# Nanobody substitutions at the interface with RNA 2',3'-cyclic phosphodiesterase

The target was a bacterial RNA 2',3'-cyclic phosphodiesterase.

Target sequence: MFLALWPPPELATRLHRVATQQFADQHARCLTAAQIHLTLFYLGPSDTEQRRCAEKVATTLETPPFTLALSRLGHWPRPRVGWIAPEESPLGLITLVSRLQPGLGECGFRIDSRPWQAHLTLVRKLRRPPLSEAIEQPLLWPVSEFVLVESRTRPTGVEYRILQRWPLNDQDLRENHRLC

Starting nanobody, numbered sequentially along the chain: DVQLVESGGGLVQPGGSLRLSCAASGRGASNLDMGWFRQAPGKAREFVVAILVFGYTLDAVSLEGRFTISRDNAKNTVYLQINSLRPEDTAVYYCASINIRLSSNKQVVVEVDYWGQGTLVTVSS

Predicted complex (target, then binder):
Amino acid sequence: MFLALWPPPELATRLHRVATQQFADQHARCLTAAQIHLTLFYLGPSDTEQRRCAEKVATTLETPPFTLALSRLGHWPRPRVGWIAPEESPLGLITLVSRLQPGLGECGFRIDSRPWQAHLTLVRKLRRPPLSEAIEQPLLWPVSEFVLVESRTRPTGVEYRILQRWPLNDQDLRENHRLC
Amino acid sequence: DVQLVESGGGLVQPGGSLRLSCAASGRGASNLDMGWFRQAPGKAREFVVAILVFGYTLDAVSLEGRFTISRDNAKNTVYLQINSLRPEDTAVYYCASINIRLSSNKQVVVEVDYWGQGTLVTVSS
Repeated sequence: MFLALWPPPELATRLHRVATQQFADQHARCLTAAQIHLTLFYLGPSDTEQRRCAEKVATTLETPPFTLALSRLGHWPRPRVGWIAPEESPLGLITLVSRLQPGLGECGFRIDSRPWQAHLTLVRKLRRPPLSEAIEQPLLWPVSEFVLVESRTRPTGVEYRILQRWPLNDQDLRENHRLC
Repeated sequence: DVQLVESGGGLVQPGGSLRLSCAASGRGASNLDMGWFRQAPGKAREFVVAILVFGYTLDAVSLEGRFTISRDNAKNTVYLQINSLRPEDTAVYYCASINIRLSSNKQVVVEVDYWGQGTLVTVSS
């Protein structure tokens, strides 16, 4: 299981096109539009109790929506992945990740001690860097929810199933109240 | 629950450098977002810098890049490197465990859960 941001179908199709156009490696495997996502937290294999704990943390969280401007392309040689990322992570994304961590830690999930970097994997088994370091026009992704996802290995590859969705709430626009 | 112990303060000359340390201990001391505040004589306590568990850092706007925060998660310790020290940097420096949120104006608000006891930094000519 993992927590993620899941692109809408039209954006996912455009991201798949970036994968095929920007990564010229015959041995690489482009992710399908249905597979492309931004991972917030890898939770790993989880029992029913851990899942319910994670769901409770997610349900009680209130953070505002934000827009991702996806433009930067890169390659991580060790995992052999090609990716797209925002030039800068918006404060809403940083706040979302920061506020999830304490509750998930209390559920017994291991928090990775390495720096987390927002990215969407576009290509696996990649041996070469992308053709460009950035796309010319950023792909804009207004993010209004995050999801819990289950991955299942099939003979045809990995399938993803969205188990639950949580909205991001703009406290100023919805309530017009200040909380002290 | 959580105890924060600062060290590394002292007397330095202008233009010098200091490295402050903050060790966290107790129940819940792992996986904390951490920060540094300072209080100069006769002034309010002010935010200096923070580092989140996943490595993202937040700086006060006026610091001009002279303050660098880092962490060693194996030791539950954060460090503050202060370079090019000036007399106006003279203050008690406090380690803190923090939480962040966004305000109504979409500005980051740093809230403190636990304070350290403080370590004095004096910069004198």

All structures were modelled, and every effect on binding was predicted from them rather than measured.

## CDR1 and the contacts around target I94

The first mutant carried G28->A in the binder's CDR1, and its predicted affinity was lower than that of the starting design, which remained the baseline. G28 had made no stable contact with the target, and the mutant could not be placed reliably, so contacts did not explain the loss. The loop may have relied on the backbone freedom of glycine in this design.

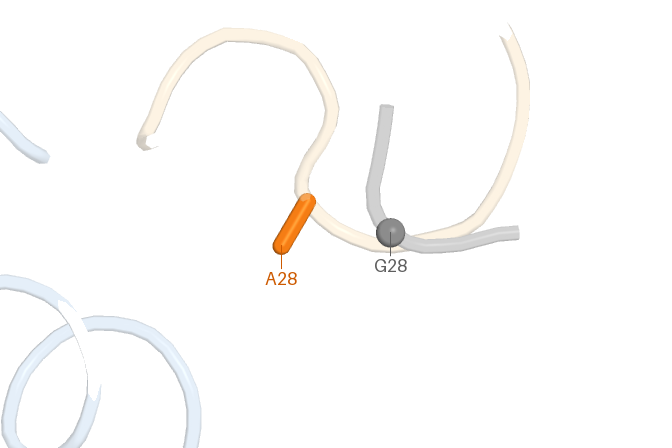
G28->A, with the old side chain in gray and the new one in orange; target residues, blue in close-ups, were too distant to draw here. In every panel, a dashed line is a polar contact in that particular model; the text follows the consensus of the predictions, so the two can differ.

Combining I100->V and V110->I in CDR3 made predicted affinity fall sharply. Binder I100 had rested against T95 and S98 on a target helix, whereas V110 had no consistent partner. The mutant gave no dependable binding geometry. Shortening a contacting side chain was a plausible cause, but this pair alone could not separate the substitutions.

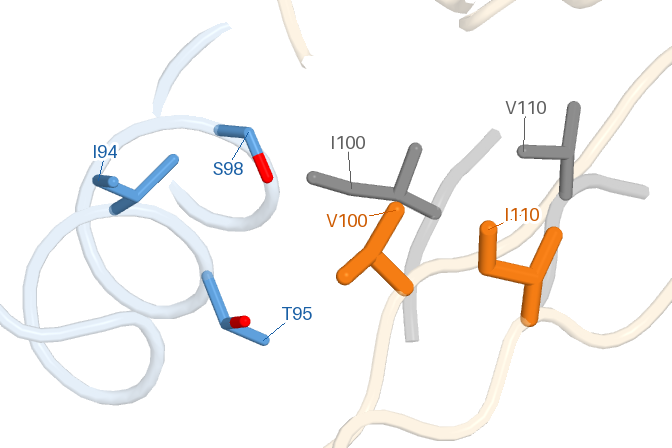
I100->V and V110->I, with target I94, T95 and S98.

With Y56->M in CDR2 and V108->I in CDR3, the nanobody was predicted to bind far worse. In the baseline, binder Y56 lay against target I94, and binder V108 against target L91. Both replacements were hydrophobic, yet no reliable complex emerged, suggesting that shape mattered at one or both sites.

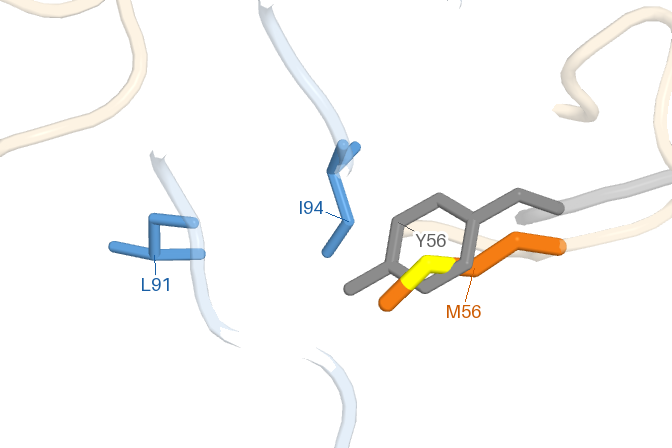
Y56->M, with target L91 and I94.

The CDR2 pair F54->Y and Y56->N gave a much lower predicted affinity. Binder F54 had contacted target I94, V97, S98 and W116, and its backbone had hydrogen-bonded to that of W116. The mutant's position on the target was uncertain. Adding a hydroxyl to one ring and replacing the other with a small amide probably made the loop too polar for this largely hydrophobic surface.

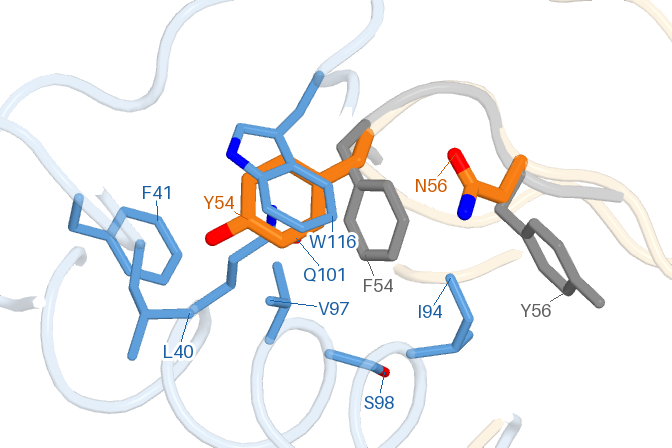
F54->Y and Y56->N overlaid on the baseline pose, with target residues including I94, V97, S98 and W116.

## The CDR3 loop

S103->A in CDR3 left predicted affinity about the same, and the baseline was kept. Binder S103 had only grazed target D172, and alanine found no lasting partner. The nanobody shifted, and its K106 lost a salt bridge to target D170, which suggested that neither that ion pair nor the serine hydroxyl was essential.

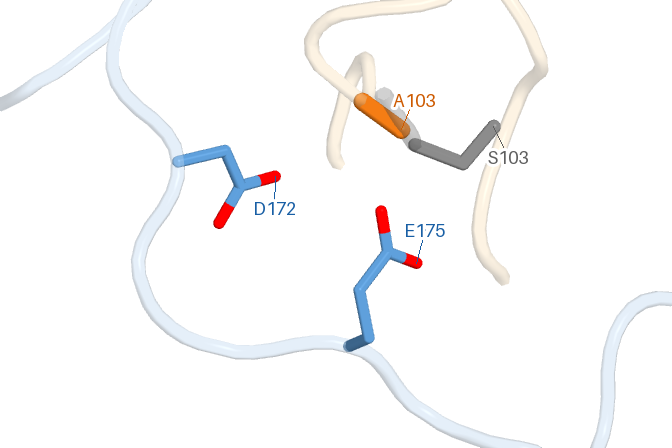
S103->A, with target D172 and E175.

When I100->V was made alone, predicted affinity fell steeply. Valine is one carbon smaller than the isoleucine that had met target T95 and S98, and the mutant had no well-defined binding mode. This substitution was therefore enough to destabilize the modelled starting complex, perhaps because that interface had little packing to spare.

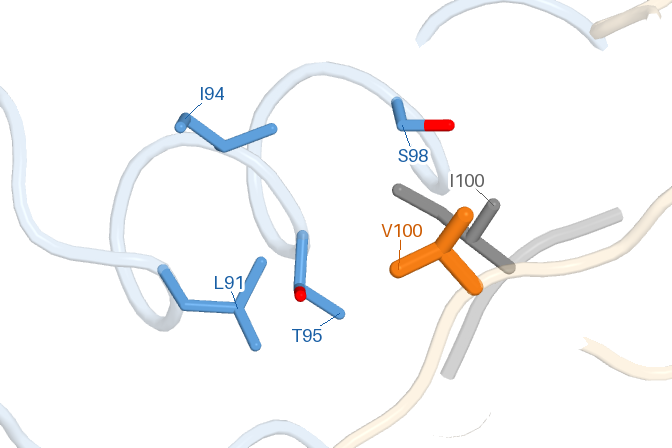
I100->V, with target L91, I94, T95 and S98.

The S103->N mutant was predicted to bind about as well as the baseline and was not carried forward. A glancing contact with target D172 gave way to an equally faint one with E175, while the backbone of binder N31 gained a hydrogen bond to target Q101. Tolerance of both alanine and asparagine fitted a peripheral role for position 103.

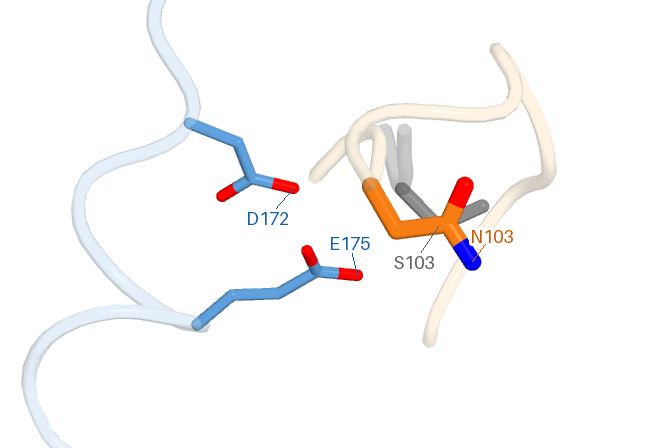
S103->N, with target D172 and E175.

Y56->S in CDR2 was next paired with S104->D in CDR3, and predicted affinity was far lower. Serine removed the ring that had covered target I94, while aspartate put a negative charge where binder S104 had brushed the acidic target residue D172. Lost packing or charge repulsion could have been responsible, but the mutant yielded no trustworthy geometry to examine.

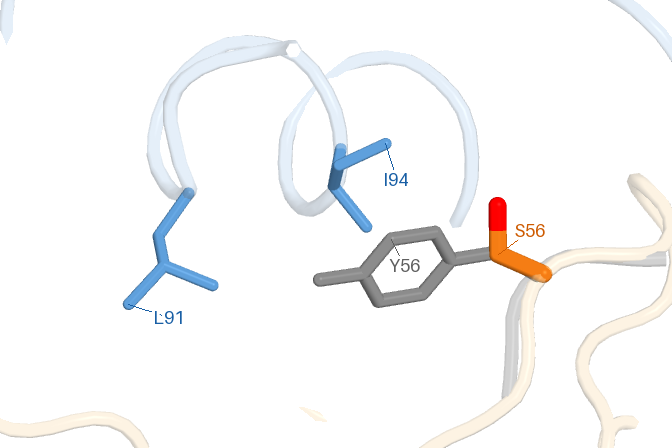
Y56->S overlaid on the baseline pose, with target L91 and I94.

## CDR1 along the target helix

With N31->V in CDR1, the nanobody was predicted to bind worse. Binder N31 had leaned on I111 in a target loop, and the valine mutant could not be positioned with confidence. A hydrophobic neighbour was thus no guarantee that a hydrophobic replacement would fit. The site may have needed the polar amide, or may have accommodated a β-branched side chain poorly.

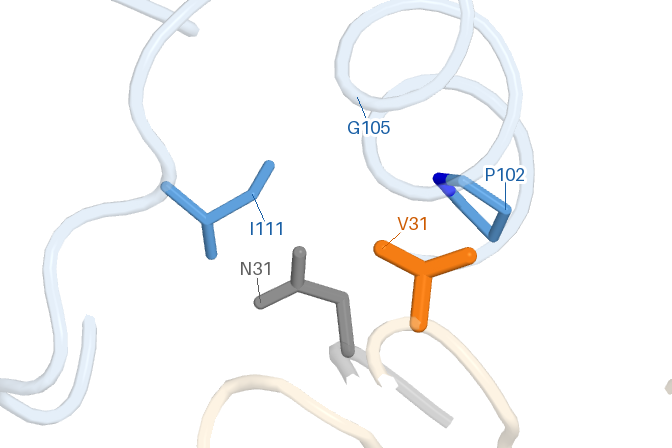
N31->V, with target P102, G105 and I111.

With D33->L in CDR1, predicted affinity rose sharply, and this mutant became the baseline. Aspartate had hydrogen-bonded to target S98, whereas leucine packed against both S98 and P102. A nonpolar side chain probably suited the proline ring and avoided the cost of partly burying a charge.

The nanobody also settled into a different position. Binder N31 now lay against target Q101 and formed hydrogen bonds with it, while binder F54 gave up its contact with target S98 and its backbone bond to W116. The gain may therefore have reflected the wider rearrangement as well as the leucine's own contacts.

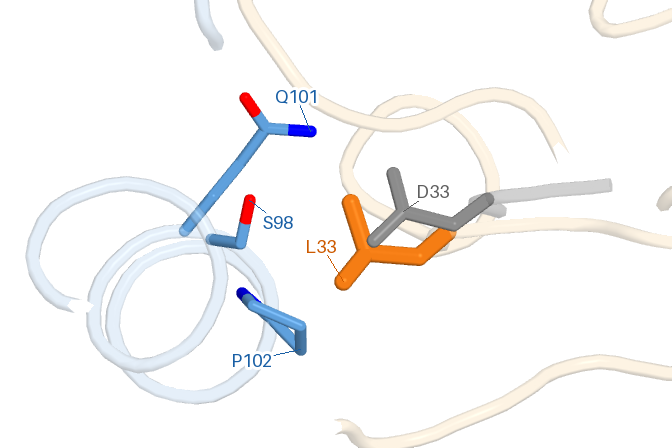
D33->L, with target S98, Q101 and P102.

## CDR3 and the rim of the interface

I100->V and S103->A were then added together to the L33 baseline. Predicted affinity was higher, and both were carried forward. Binder I100 had packed against target T95 and S98, with a hydrogen bond from its backbone to target R99; valine kept only that bond. Position 103 had no stable contact before or after.

These contacts did not account for the gain, and neither substitution could be credited alone. I100->V had been very costly in the starting design, so its effect appeared to depend on context, whether the pose adopted with L33, the accompanying A103, or both.

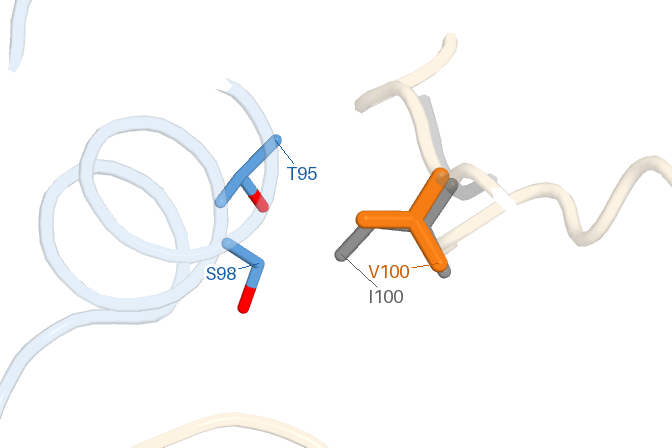
I100->V, with target T95 and S98.

On this new baseline, V110->I produced no appreciable change in predicted affinity and was not kept. Neither side chain at this CDR3 position engaged the target consistently, which fitted the neutral result. Binder R101 gained a contact with target R99 without evident benefit.

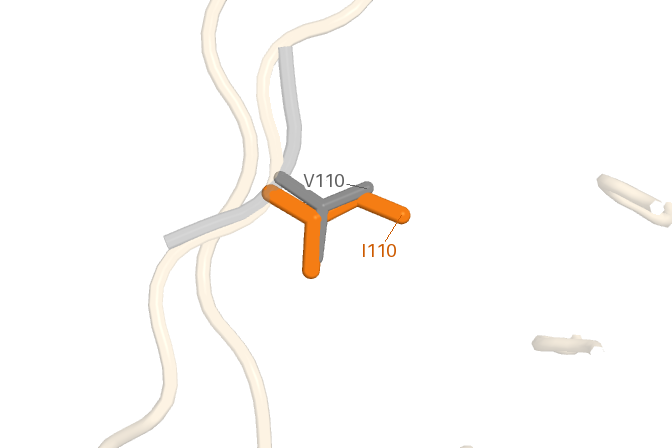
V110->I, with no target residue near enough to draw.

G28->T in CDR1 left predicted affinity essentially level, so the baseline stood. Threonine packed against target G105 and E106, where glycine had only skimmed G105. Binder R101 again met target R99, but binder N31 lost a hydrogen bond to the backbone of target I111. The gains and the loss may have offset each other.

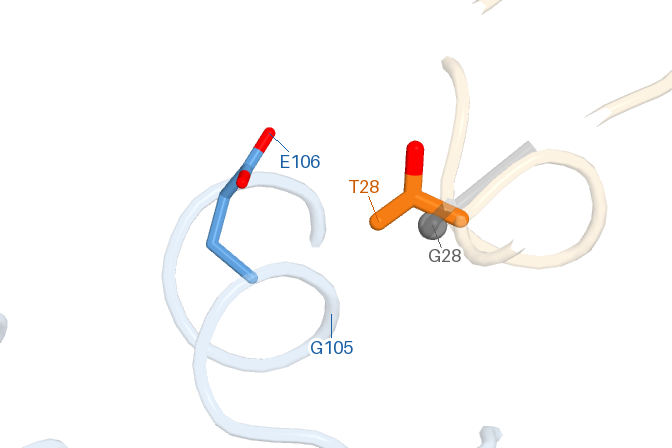
G28->T, with target G105 and E106.

## The target helix and its flanking loops

The mutant carrying F54->V in CDR2 and L102->D in CDR3 was predicted to bind much worse. Binder F54 had nestled among target S89, L93, I94, V97 and W116, but valine reached only P115. Binder L102 had covered target P64, L91 and T95, whereas aspartate lay against Q171 and L173.

The nanobody moved, and its L52 and V53 both lost target I94. New contacts, including those of binder F37 and F47 with target H177 and L179, did not compensate. Loss of hydrophobic packing was the likely cause, although the share due to each substitution was unknown.

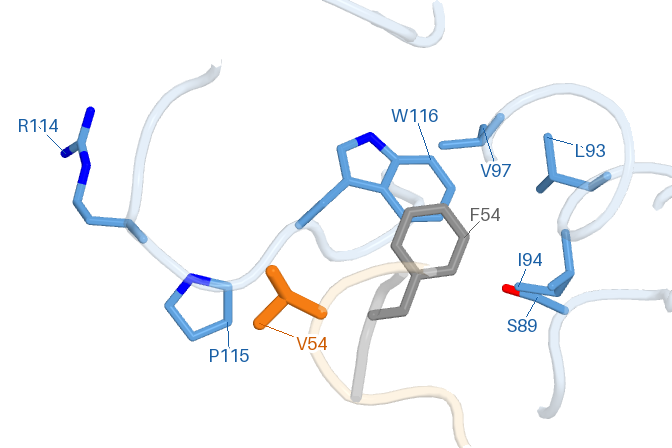
F54->V, with target residues including L93, I94, V97, P115 and W116.

After L33->H in CDR1 and L102->T in CDR3, predicted affinity fell a long way. Histidine stayed against target S98 and hydrogen-bonded to its backbone, but lost P102. Threonine retained target P64 and hydrogen-bonded to T95, but lost L91. The binding orientation changed, and binder N31 parted from target Q101. Taken together, the new polar contacts appeared to be a poor exchange for the packing of the leucines.

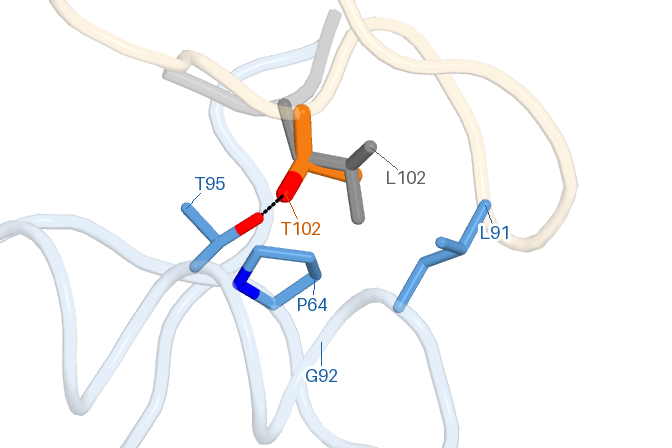
L102->T, with target P64, L91, G92 and T95.

Pairing G28->A with V110->I gave a predicted affinity close to that of the baseline, which was retained. Alanine turned a marginal contact with target G105 into packing, isoleucine reached target L179 where valine had no steady partner, and binder R27 formed a salt bridge with target E106. These peripheral additions brought no net advantage. However, the penalty seen for G28->A in the starting design was not apparent in this combination.

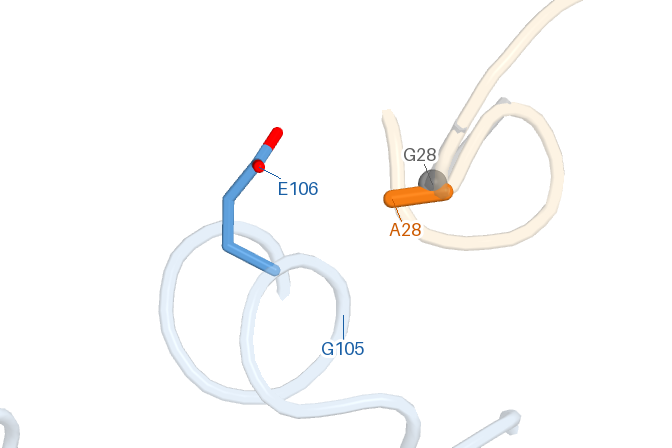
G28->A, with target G105 and E106.

The CDR3 substitutions V100->N and L102->R resulted in a far lower predicted affinity. Binder V100 had bonded to target R99 through its backbone, and binder L102 had sat on target P64, L91 and T95. No credible arrangement was found for the mutant. A long, charged arginine would be expected to suit that mostly nonpolar patch poorly, although the asparagine may also have contributed.

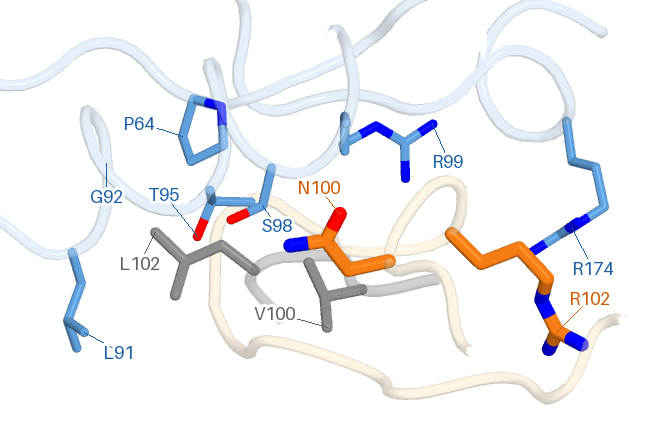
V100->N and L102->R overlaid on the baseline pose, with target residues including P64, L91, T95 and R99.

With V108->D alone in CDR3, the nanobody was predicted to bind far worse. Valine had made a hydrophobic contact with target L91, and the mutant could not be placed reliably. A leucine side chain offers a carboxylate neither a countercharge nor a hydrogen bond, so the cost of removing water from the aspartate was a likely explanation.

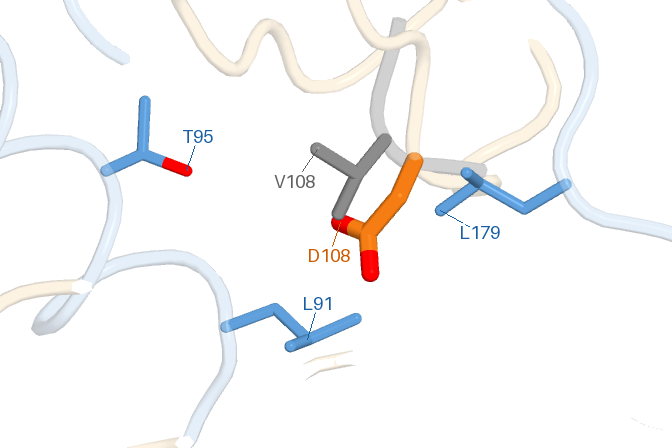
V108->D, with target L91, T95 and L179.

## The interface as a whole

The best design carried D33->L, I100->V and S103->A, and its predicted affinity was much higher than that of the starting nanobody.

Final sequence: DVQLVESGGGLVQPGGSLRLSCAASGRGASNLLMGWFRQAPGKAREFVVAILVFGYTLDAVSLEGRFTISRDNAKNTVYLQINSLRPEDTAVYYCASINVRLASNKQVVVEVDYWGQGTLVTVSS

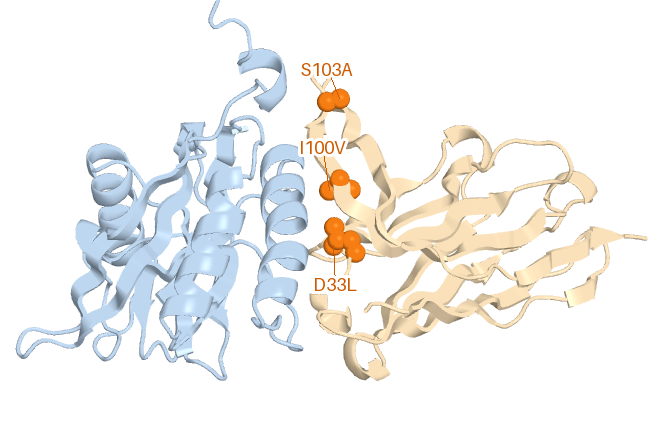
The final complex, with the target in pale blue, the binder in pale orange and the side chains that differ from the start as orange spheres.

The predictions favored hydrophobic coverage of the target's helical surface from L91 to P102. In the confidently modelled final interface, binder L52, V53, F54 and Y56 gathered around target I94, with F54 extending to target W116. Binder Y56, L102 and V108 shared target L91. The clearest single gain came from leucine at binder position 33, against target S98 and P102. Aromatic residues at binder positions 54 and 56 and leucine at 102 also appeared preferable, although these were changed only in double mutants.

The favored polar contacts came from binder N31, which hydrogen-bonded to the backbones of target Q101, F109 and I111, and from the backbone of binder V100, which bonded to target R99. Position 100 suited an aliphatic residue, with valine favored only alongside L33 and A103. Binder positions 103 and 110 tolerated modest changes, as did 28 in the improved design, but extra contacts there offered little.

The predictions argued against aspartate at binder positions 33 and 108, valine at 31, and combinations that shrank the CDR2 aromatics or traded the interface leucines for polar or charged residues, even when new hydrogen bonds formed.